A binder for this site on the Activator of Hsp90 ATPase homologue 1/2-like C-terminal domain-containing protein faces a mixed chemical problem. Aromatic side chains offer nonpolar surface to bury, but they lie among acidic loops whose carboxylates are costly to strip of water. All structures and binding effects here are predictions rather than measurements, and may be mistaken.

Target sequence: MANPQTQQAISLEVRRTIDAPRSKVYAAWTDPKQFEQWFPPEGFECKVADMDLRPGGSYRVGVKPADDDMFYAFGTYKEVRPPERLAFTWGWTDSDHDWNNSLVTIDFHDAGGKTEIVIKHEGFSSEAPRDEHTIGWNKCIDRVAQLVSKS

Starting sequence of the 86-residue minibinder: MKKIDPKMGFYASPMVTRLVRKYPKKIEGGELSEKEFLEIVKERFSNLRELFLKLKKIAEKGELSPSEELLYRIMEKYKDEFPELQ

Predicted complex (target, then binder):
């Protein structure tokens, strides 16, 4: 540990219990058609351009505002272990920020037939993008919970 | 037209960057005034004041990206002319 915690690593963690089994919650993240339903904010279109679900596989997920071109979240999968774990690098194509070390790790823990989802996102170069992603992941989990609560 | 909510989290920053990158030559070359640029930003975001306060908070930590810094500097320069920035 060379420096204070915020200087060595800037990260976030979000935890939520979702009233659905792990297989359904995991599928929301790994089925392109389901991903497209929850990822965009209201009023934006979403298109999964790539989703190669294997270690080393790439993904690109586009969101399109009404009056602008599509922009993309993108990265490379590091772990794909259904139904319990997904890990991937993360960046945005239209960003001044450095995403080189940004890593998302999602654990899907069985919780009595429900799912405790734990999202860890690390490797931010500053606190502002970390805080923005904390908000973003919480809103995304809200929408995943809504999607998977329907049979 | 659906406006961008500054409190959307990770979607807002790419939109600021794209807006700034779309107009830099026009602003620098005088073809589009900085005030006209702020009107475009006001039209694209649901709450210009929330965007300003968000960028101000980031600026206080010295963490603005280059695009965010340009937008924030323009907002500060003209804040007395825009009620939303006061």
């Amino acid at each position: 540990m060379a420096n204070p915690q915020t200087q060595q690593a800037i990260s976030l963690e979000v935890r939520r219990t979702i009233d659905a089994p792990r297989s359904k919650v995991y599928a929301a993240w790994t089925d392109p058609k389901q991903f497209e339903q929850w990822f965009p904010p209201e009023g934006f279109e979403c298109k999964v351009a790539d989703m190669d679900l294997r270690p080393g596989g790439s993904y690109r997920v586009g969101v399109k505002p009404a009056d602008d071109d599509m922009f993309y979240a993108f990265g490379t999968y590091k772990e794909v272990r259904p139904p319990e774990r997904l890990a991937f690098t993360w960046g945005w194509t239209d960003s001044d920020h450095d995403w080189n070390n940004s890593l998302v790790t999602i654990d899907f823990h069985d919780a009595g037939g429900k799912t405790e989802i734990v999202i860890k996102h690390e490797g931010f170069s500053s606190e502002a993008p970390r805080d923005e992603h904390t908000i973003g992941w919480n809103k995304c989990i809200d929408r995943v919970a809504q999607l998977v609560s329907k049979s | 037209m659906k406006k961008i909510d500054p409190k959307m989290g990770f979607y807002a920053s790419p939109m600021v960057t794209r807006l700034v990158r779309k107009y830099p030559k026009k602003i620098e070359g005088g073809e589009l005034s900085e005030k006209e640029f702020l009107e475009i930003v006001k039209e694209r975001f649901s709450n210009l004041r929330e965007l300003f306060l968000k960028l101000k908070k980031i600026a206080e930590k010295g963490e603005l990206s280059p695009s965010e810094e340009l937008l924030y500097r323009i907002m500060e320069k003209y804040k007395d002319e825009f009620p939303e920035l006061q």

The binder's first helix lies across the site, with Phe10 and Tyr11 against the target's aromatic residues and Arg18 between the target's Asp68 and Asp94. Each variant is built on, and compared with, the baseline: the best design so far. Substitutions always refer to the binder.

With K2A, K22E and K61L installed, the binder is predicted to be equivalent, and the baseline stands. Ala2 settles against the target's Gly43 and Phe44, while positions 22 and 61 give up salt bridges to the target's Asp68 and Glu127. Those bridges may be worth little, or the new packing may offset their loss.

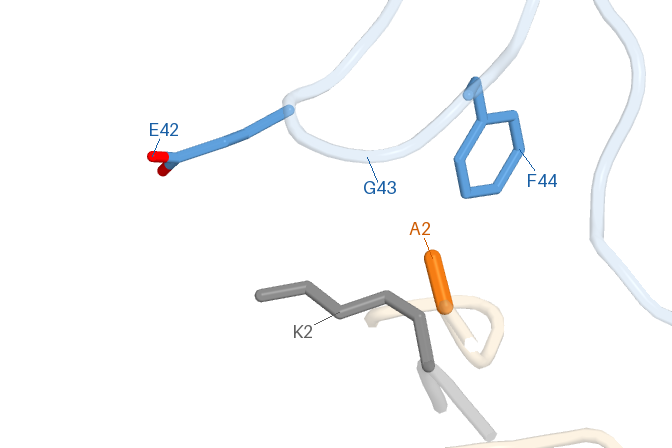
K2A beside the target's Glu42, Gly43 and Phe44, with the old side chain gray, the new one orange and target residues blue. Here and below, any dashes link polar atoms that lie close in one sampled model; only those that persist from model to model count as bonds in the text.

A single change is made to the third helix: K54H. The expected outcome for binding is no change. Histidine still packs against the target's Glu132 and replaces the lysine's salt bridge with a hydrogen bond, which apparently serves as well. Lys54 is retained.

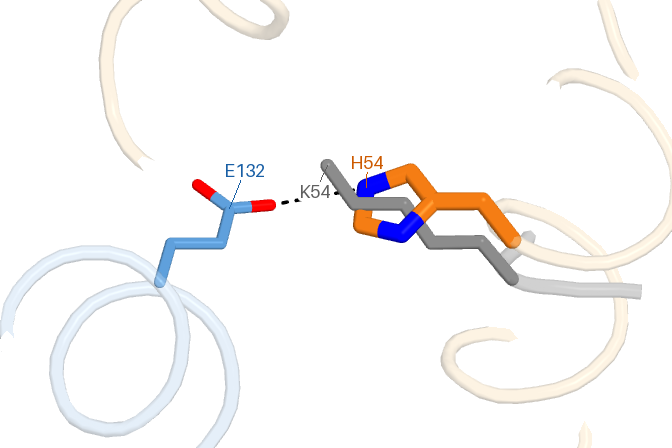
K54H beside the target's Glu132.

The computed outcome of F10D, K22I, R44M and S67D is a large loss of binding, with no reliable pose. In the baseline, Phe10 sits among the target's Trp90, Trp92 and His133, an unfavorable place to bury a carboxylate. Asp67 would also face the target's Asp96, and both binder bridges to the target's Asp68 are removed, so several causes are plausible.

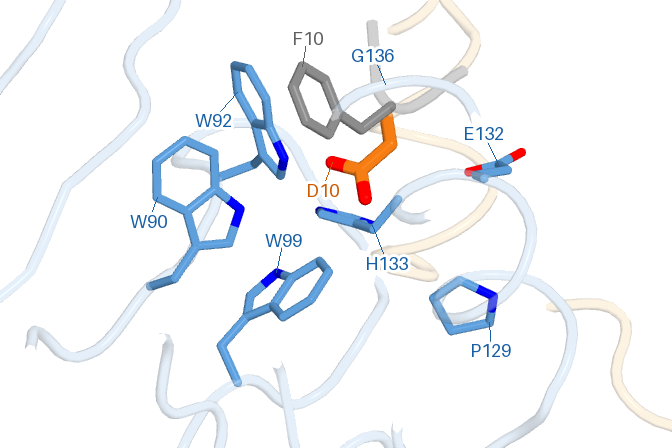
F10D laid onto the baseline pose, near the target's Trp90, Trp92, Glu132 and His133.

If the binder is given G9H and P66M, it will likely bind no differently. His9 adds packing against the target's Glu132 and His133, whereas Met66 largely loses the proline's contact with the target's Asp96. The two may cancel, and neither is kept.

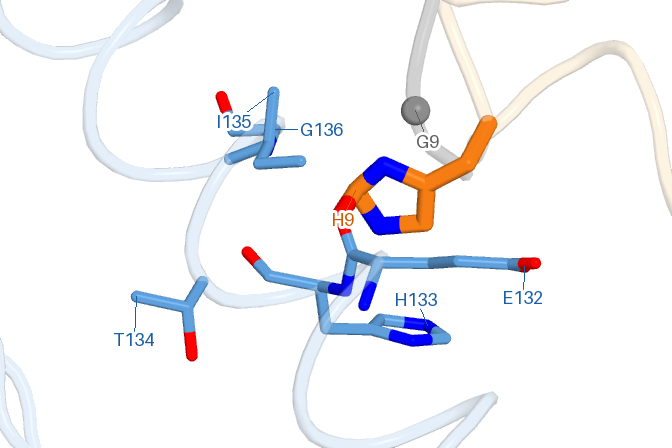
G9H near the target's Glu132, His133 and Gly136.

M1K, Y11L and M15R together appear, in the model, to hurt binding severely, and the pose becomes uncertain. Leucine cannot make the hydrogen bonds from Tyr11 to the target's Phe39 backbone and Arg143. Arg15 brings charge to where methionine rested on the target's Pro65 and Phe71, a possible mismatch, although its effect is not isolated.

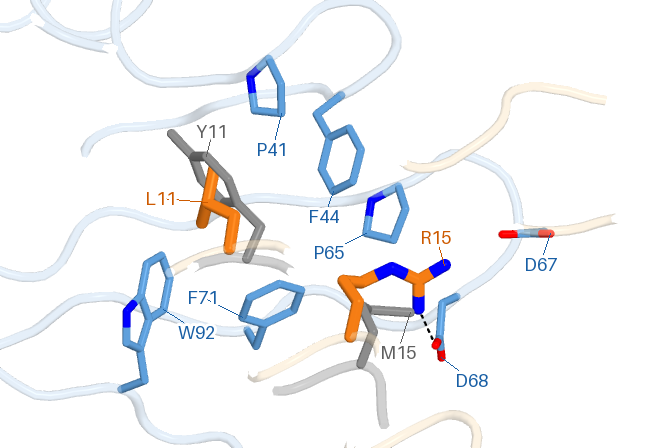
Y11L and M15R near the target's Pro41, Pro65, Phe71 and Trp92.

With R18I, R21N and K61R installed, predicted binding is equivalent, and the baseline is unchanged. Ile18 keeps contact with the target's Phe71 but loses the bridges to its Asp68 and Asp94, and Asn21 loses the bridge to its Asp96. Arg61 reaches the target's Asp131 as well as Glu127, perhaps compensating.

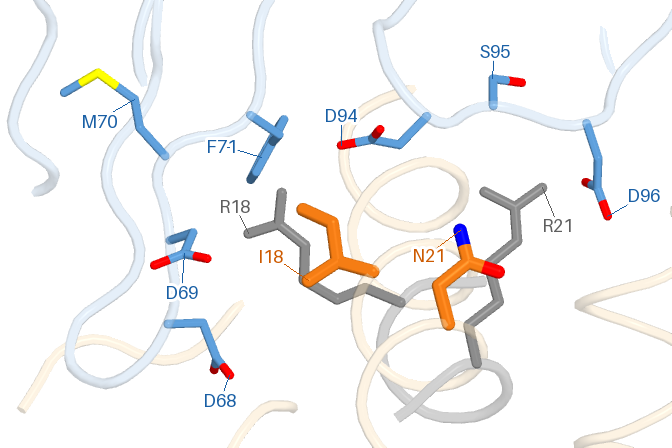
R18I and R21N near the target's Asp68, Phe71, Asp94 and Asp96.

The binder next receives S13Y, P14H, M15F and P66K. No change in binding is expected, and none is adopted. Tyr13 gains packing on the target's His97 and Trp99, His14 stays against its Phe71 and Trp92, and Phe15 extends to its Phe44. The binder's Phe10, however, loses its contacts with the target's Trp90, Trp137 and Cys140, so the added bulk may merely redistribute packing.

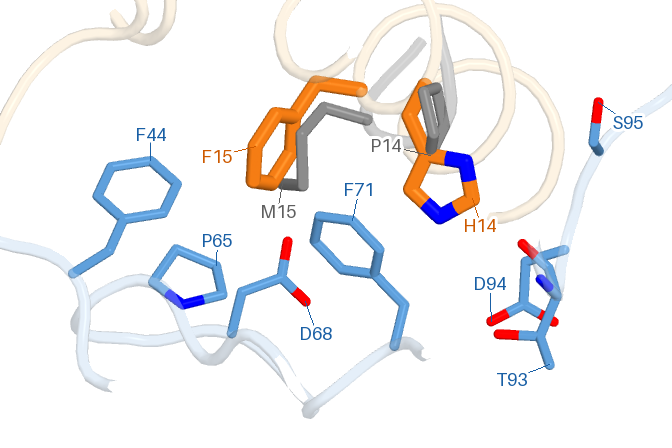
P14H and M15F near the target's Phe44, Pro65, Phe71 and Asp94.

The predicted outcome of P14Q, R18P and E63P is a loss of binding, without a dependable pose. Pro18 removes the arginine's salt bridges and could distort the first helix. Gln14 puts a polar amide against the target's Phe71 and Trp92, and Pro63 may disturb a loop that hydrogen-bonds to the backbone of the target's Glu127 and Ala128.

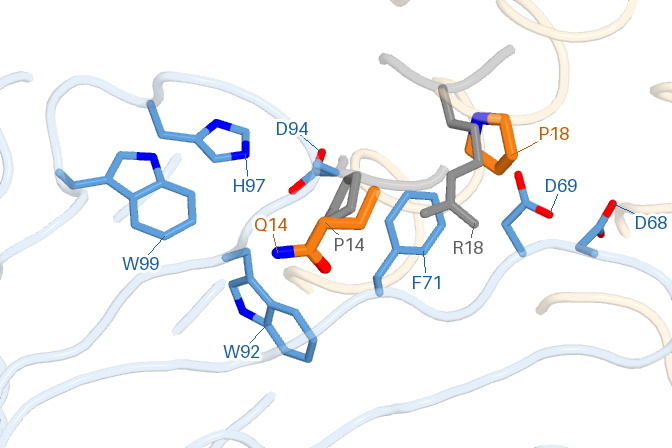
R18P and P14Q near the target's Asp68, Phe71, Trp92 and Asp94.

Given P14V and T17Y, the binder is expected to bind better, and this variant becomes the baseline. Val14 rests on the target's Phe71 and restores a backbone NH that proline lacks, possibly steadying the helix. Tyr17 extends the threonine's contact with the target's Asp94 and Ser95 to Asp96. The binder's Phe10 also shifts from the target's Phe39 and Trp90 toward Ser95 and His97.

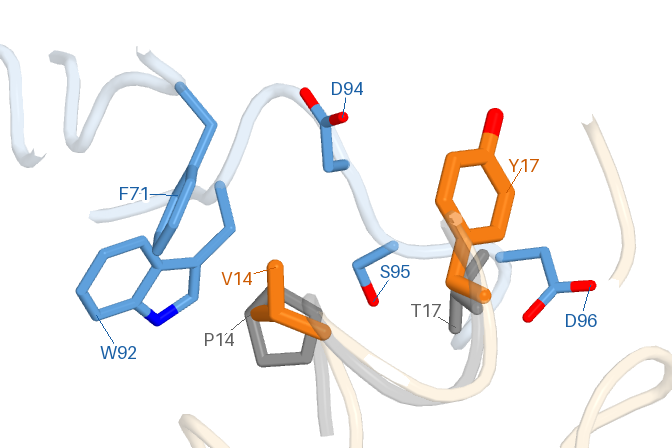
T17Y and P14V near the target's Phe71, Trp92, Asp94, Ser95 and Asp96.

Y11E, E68Q and F82N appear, by prediction, to help binding, and all are carried forward. Glu11 keeps the tyrosine's packing on the target's Pro41, Phe71 and Trp92 and adds Phe44, presumably through its methylene groups. Gln68 removes a negative charge near the target's Glu132, which may relieve repulsion. Position 82 has no persistent target contact before or after.

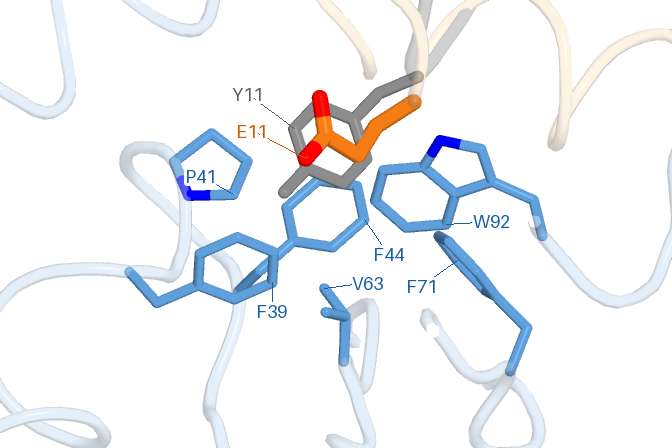
Y11E near the target's Pro41, Phe44, Phe71 and Trp92.

With K2E, K54G and E63D installed, the binder is predicted to be inferior. Glu2 forfeits a salt bridge to the target's Glu42, and Gly54 abandons the target's Glu132 while possibly weakening its own helix. Asp63 retains the hydrogen bonds to the target's backbone. Making the binder more negative against an acidic surface is a plausible cause.

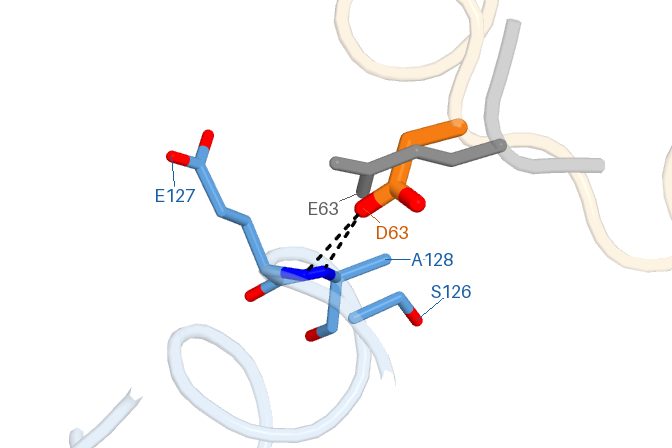
E63D beside the target's Ser126, Glu127 and Ala128.

Two substitutions are made in the first helix: E11Y and V14L. Modelled binding does not change. Tyr11 trades the target's Phe44 and Phe71 for Val63, while Leu14 reaches Trp92 as well as Phe71. The return of tyrosine at no net cost suggests that glutamate is not essential, although Leu14 could mask a difference. Glu11 and Val14 remain.

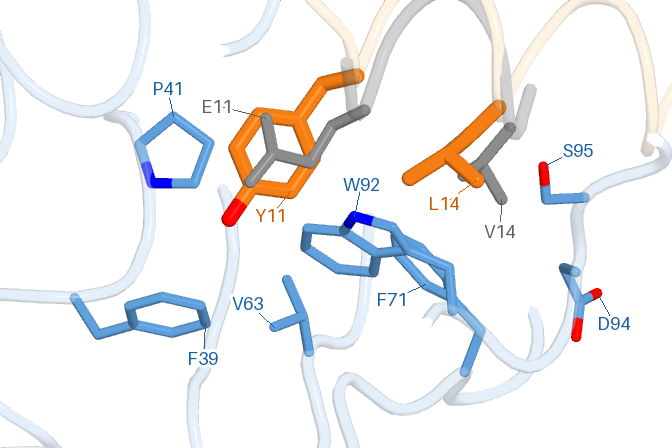
E11Y and V14L near the target's Pro41, Val63, Phe71 and Trp92.

The outcome of R44N is no real change in predicted binding. Asparagine loses the salt bridge from the second helix to the target's Asp68, so that bridge appears dispensable, perhaps because the binder's Arg18 also pairs with this aspartate. The baseline keeps Arg44.

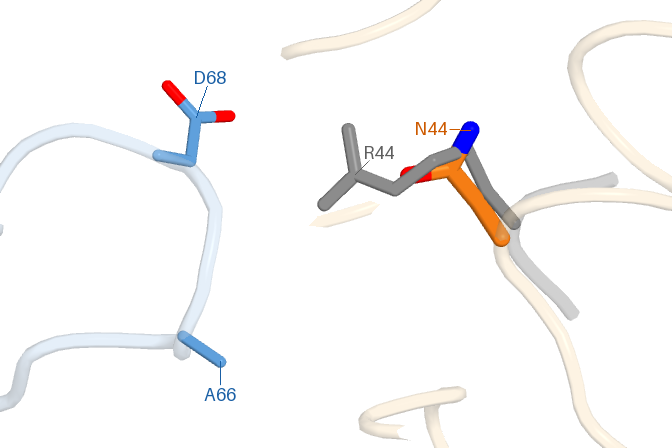
R44N near the target's Ala66 and Asp68.

If the binder is given E11M, R18M, E63Q and P66A, it will likely bind much worse. Met11 still packs on the target's Pro41 and Trp92, but Met18 retains only Phe71. Gln63 loses the hydrogen bond to the target's Glu127 backbone, and Ala66 leaves its Asp96. Because Ile18 shed the same salt bridges in a neutral variant, the decline may reflect accumulated losses.

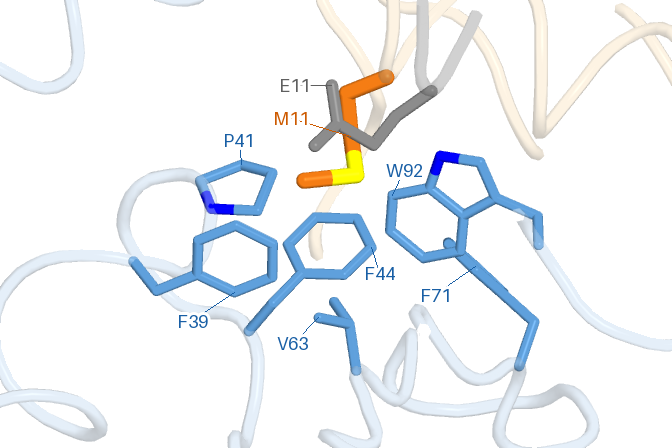
E11M near the target's Phe39, Pro41, Val63 and Trp92.

The reversion Y17T seems, in the model, to help binding, and it sets a new baseline. Threonine only grazes the target's Asp94, Ser95 and Asp96, but the binder's Arg21 now bridges to that Asp96 and hydrogen-bonds to the Ser95 backbone, while Val14 gains the target's Trp92. The ring may have obstructed these contacts, which suggests that the earlier gain came from P14V.

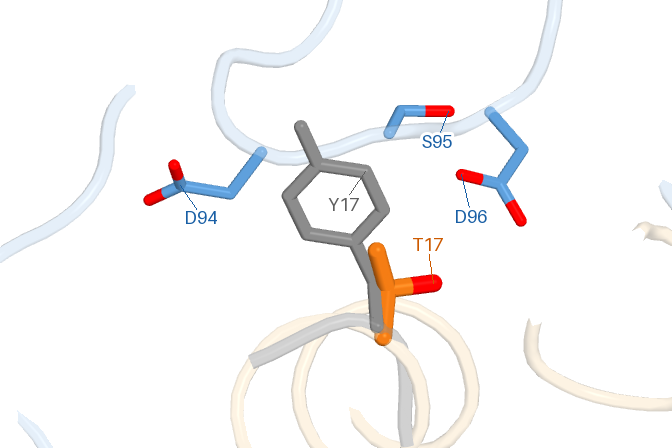
Y17T beside the target's Asp94, Ser95 and Asp96.

With M8Y, V14I, T17A and S65T installed, the binder is predicted to be far inferior. Tyr8 exchanges the target's Phe44 for Glu42, Ile14 stays on its Phe71 and Trp92, and Ala17 makes little contact. Thr65 keeps its hydrogen bond to the target's Asp96, but the binder's Pro66 and Ser67 backbone lose hold of that residue. These modest shifts do not readily explain so large a decline.

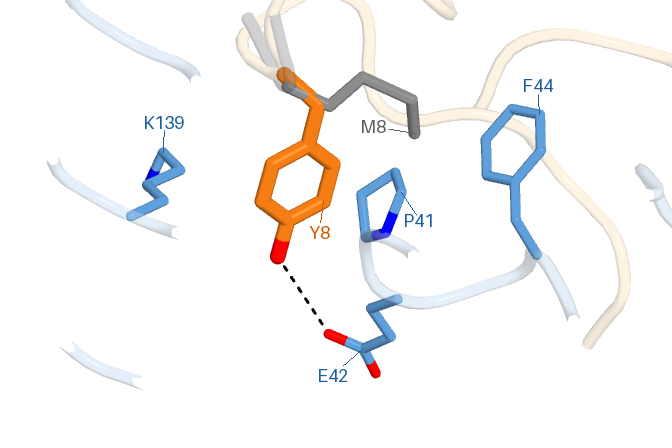
M8Y near the target's Pro41, Glu42, Phe44 and Lys139.

The binder is altered by D5N, F10G, K22L and E63D. The expected outcome is a steep decline, and no pose can be trusted. Gly10 removes the ring that packed against the target's Trp92, His97, Trp99 and His133, and glycine favors helices poorly. This is the likeliest cause, since positions 5 and 22 had little or no target contact, although Asp63 may contribute.

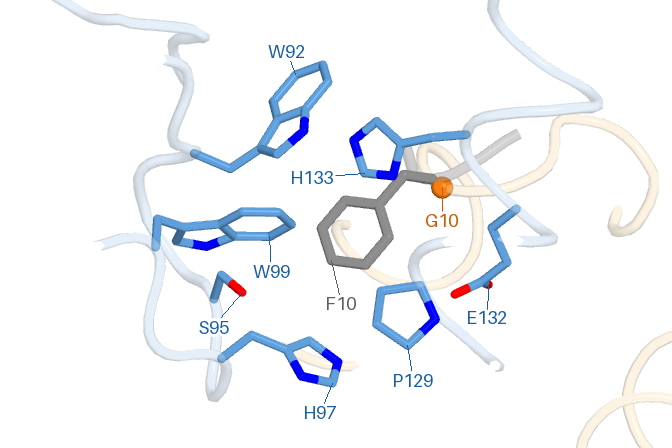
F10G laid onto the baseline pose, near the target's Trp92, His97, Trp99 and His133.

The computed outcome of K2V, P24A, I40L and E84D is a gain in binding, and all are adopted. Val2 keeps contact with the target's Gly43 but loses the bridge to its Glu42, and the other positions make no lasting target contact. The contacts do not explain the gain, though Ala24 and Leu40 may stabilize their helices.

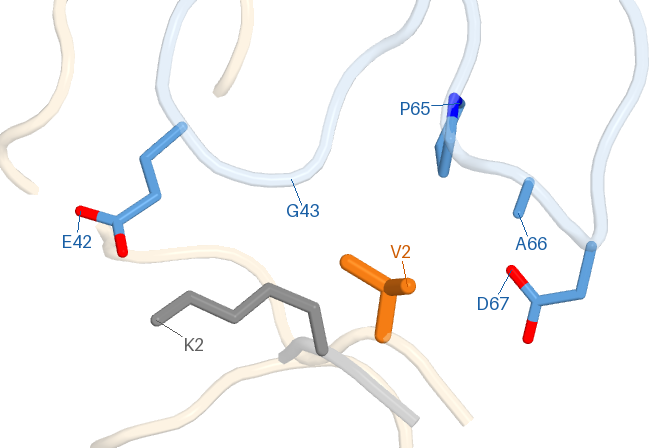
K2V near the target's Glu42, Gly43 and Pro65.

This variant is the best overall, with a confidently modelled interface and predicted binding far better than at the start. It carries K2V, Y11E, P14V, P24A, I40L, E68Q, F82N and E84D.

Final sequence: MVKIDPKMGFEASVMVTRLVRKYAKKIEGGELSEKEFLELVKERFSNLRELFLKLKKIAEKGELSPSQELLYRIMEKYKDENPDLQ

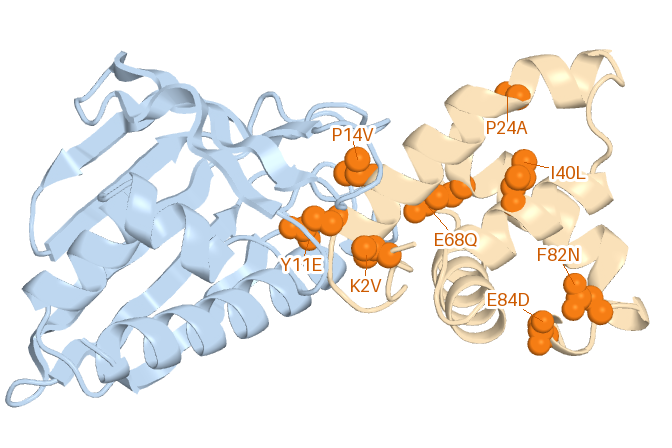
The final complex, with the target pale blue, the binder pale orange and side chains that differ from the start shown as orange spheres.

The predictions favor a binder whose first helix covers the target's aromatic surface. Binder position 10 appears to need a large hydrophobic side chain such as phenylalanine, since both variants with aspartate or glycine there lose their pose. Position 11 accepts glutamate or tyrosine against the target's Pro41 and Trp92, while leucine and methionine occur only in much poorer variants. Valine at 14 and an uncharged, nonpolar residue at 15 suit the target's Phe71 and Pro65. At 17, threonine is preferred to tyrosine, the clearest result for an isolated substitution.

Around this core, the models favor basic or hydrogen-bonding partners for the target's carboxylates: the binder's Arg18, Arg21, Lys54, Lys61, Ser65 and Ser67. Several of the salt bridges can be lost without net predicted cost. The binder's Glu63 is worth retaining for its bonds to the target's backbone, as every variant that replaces it fares worse, though always with other changes. The predictions argue against emptying position 10, placing proline at 18, and accumulating negative charge opposite the acidic rim.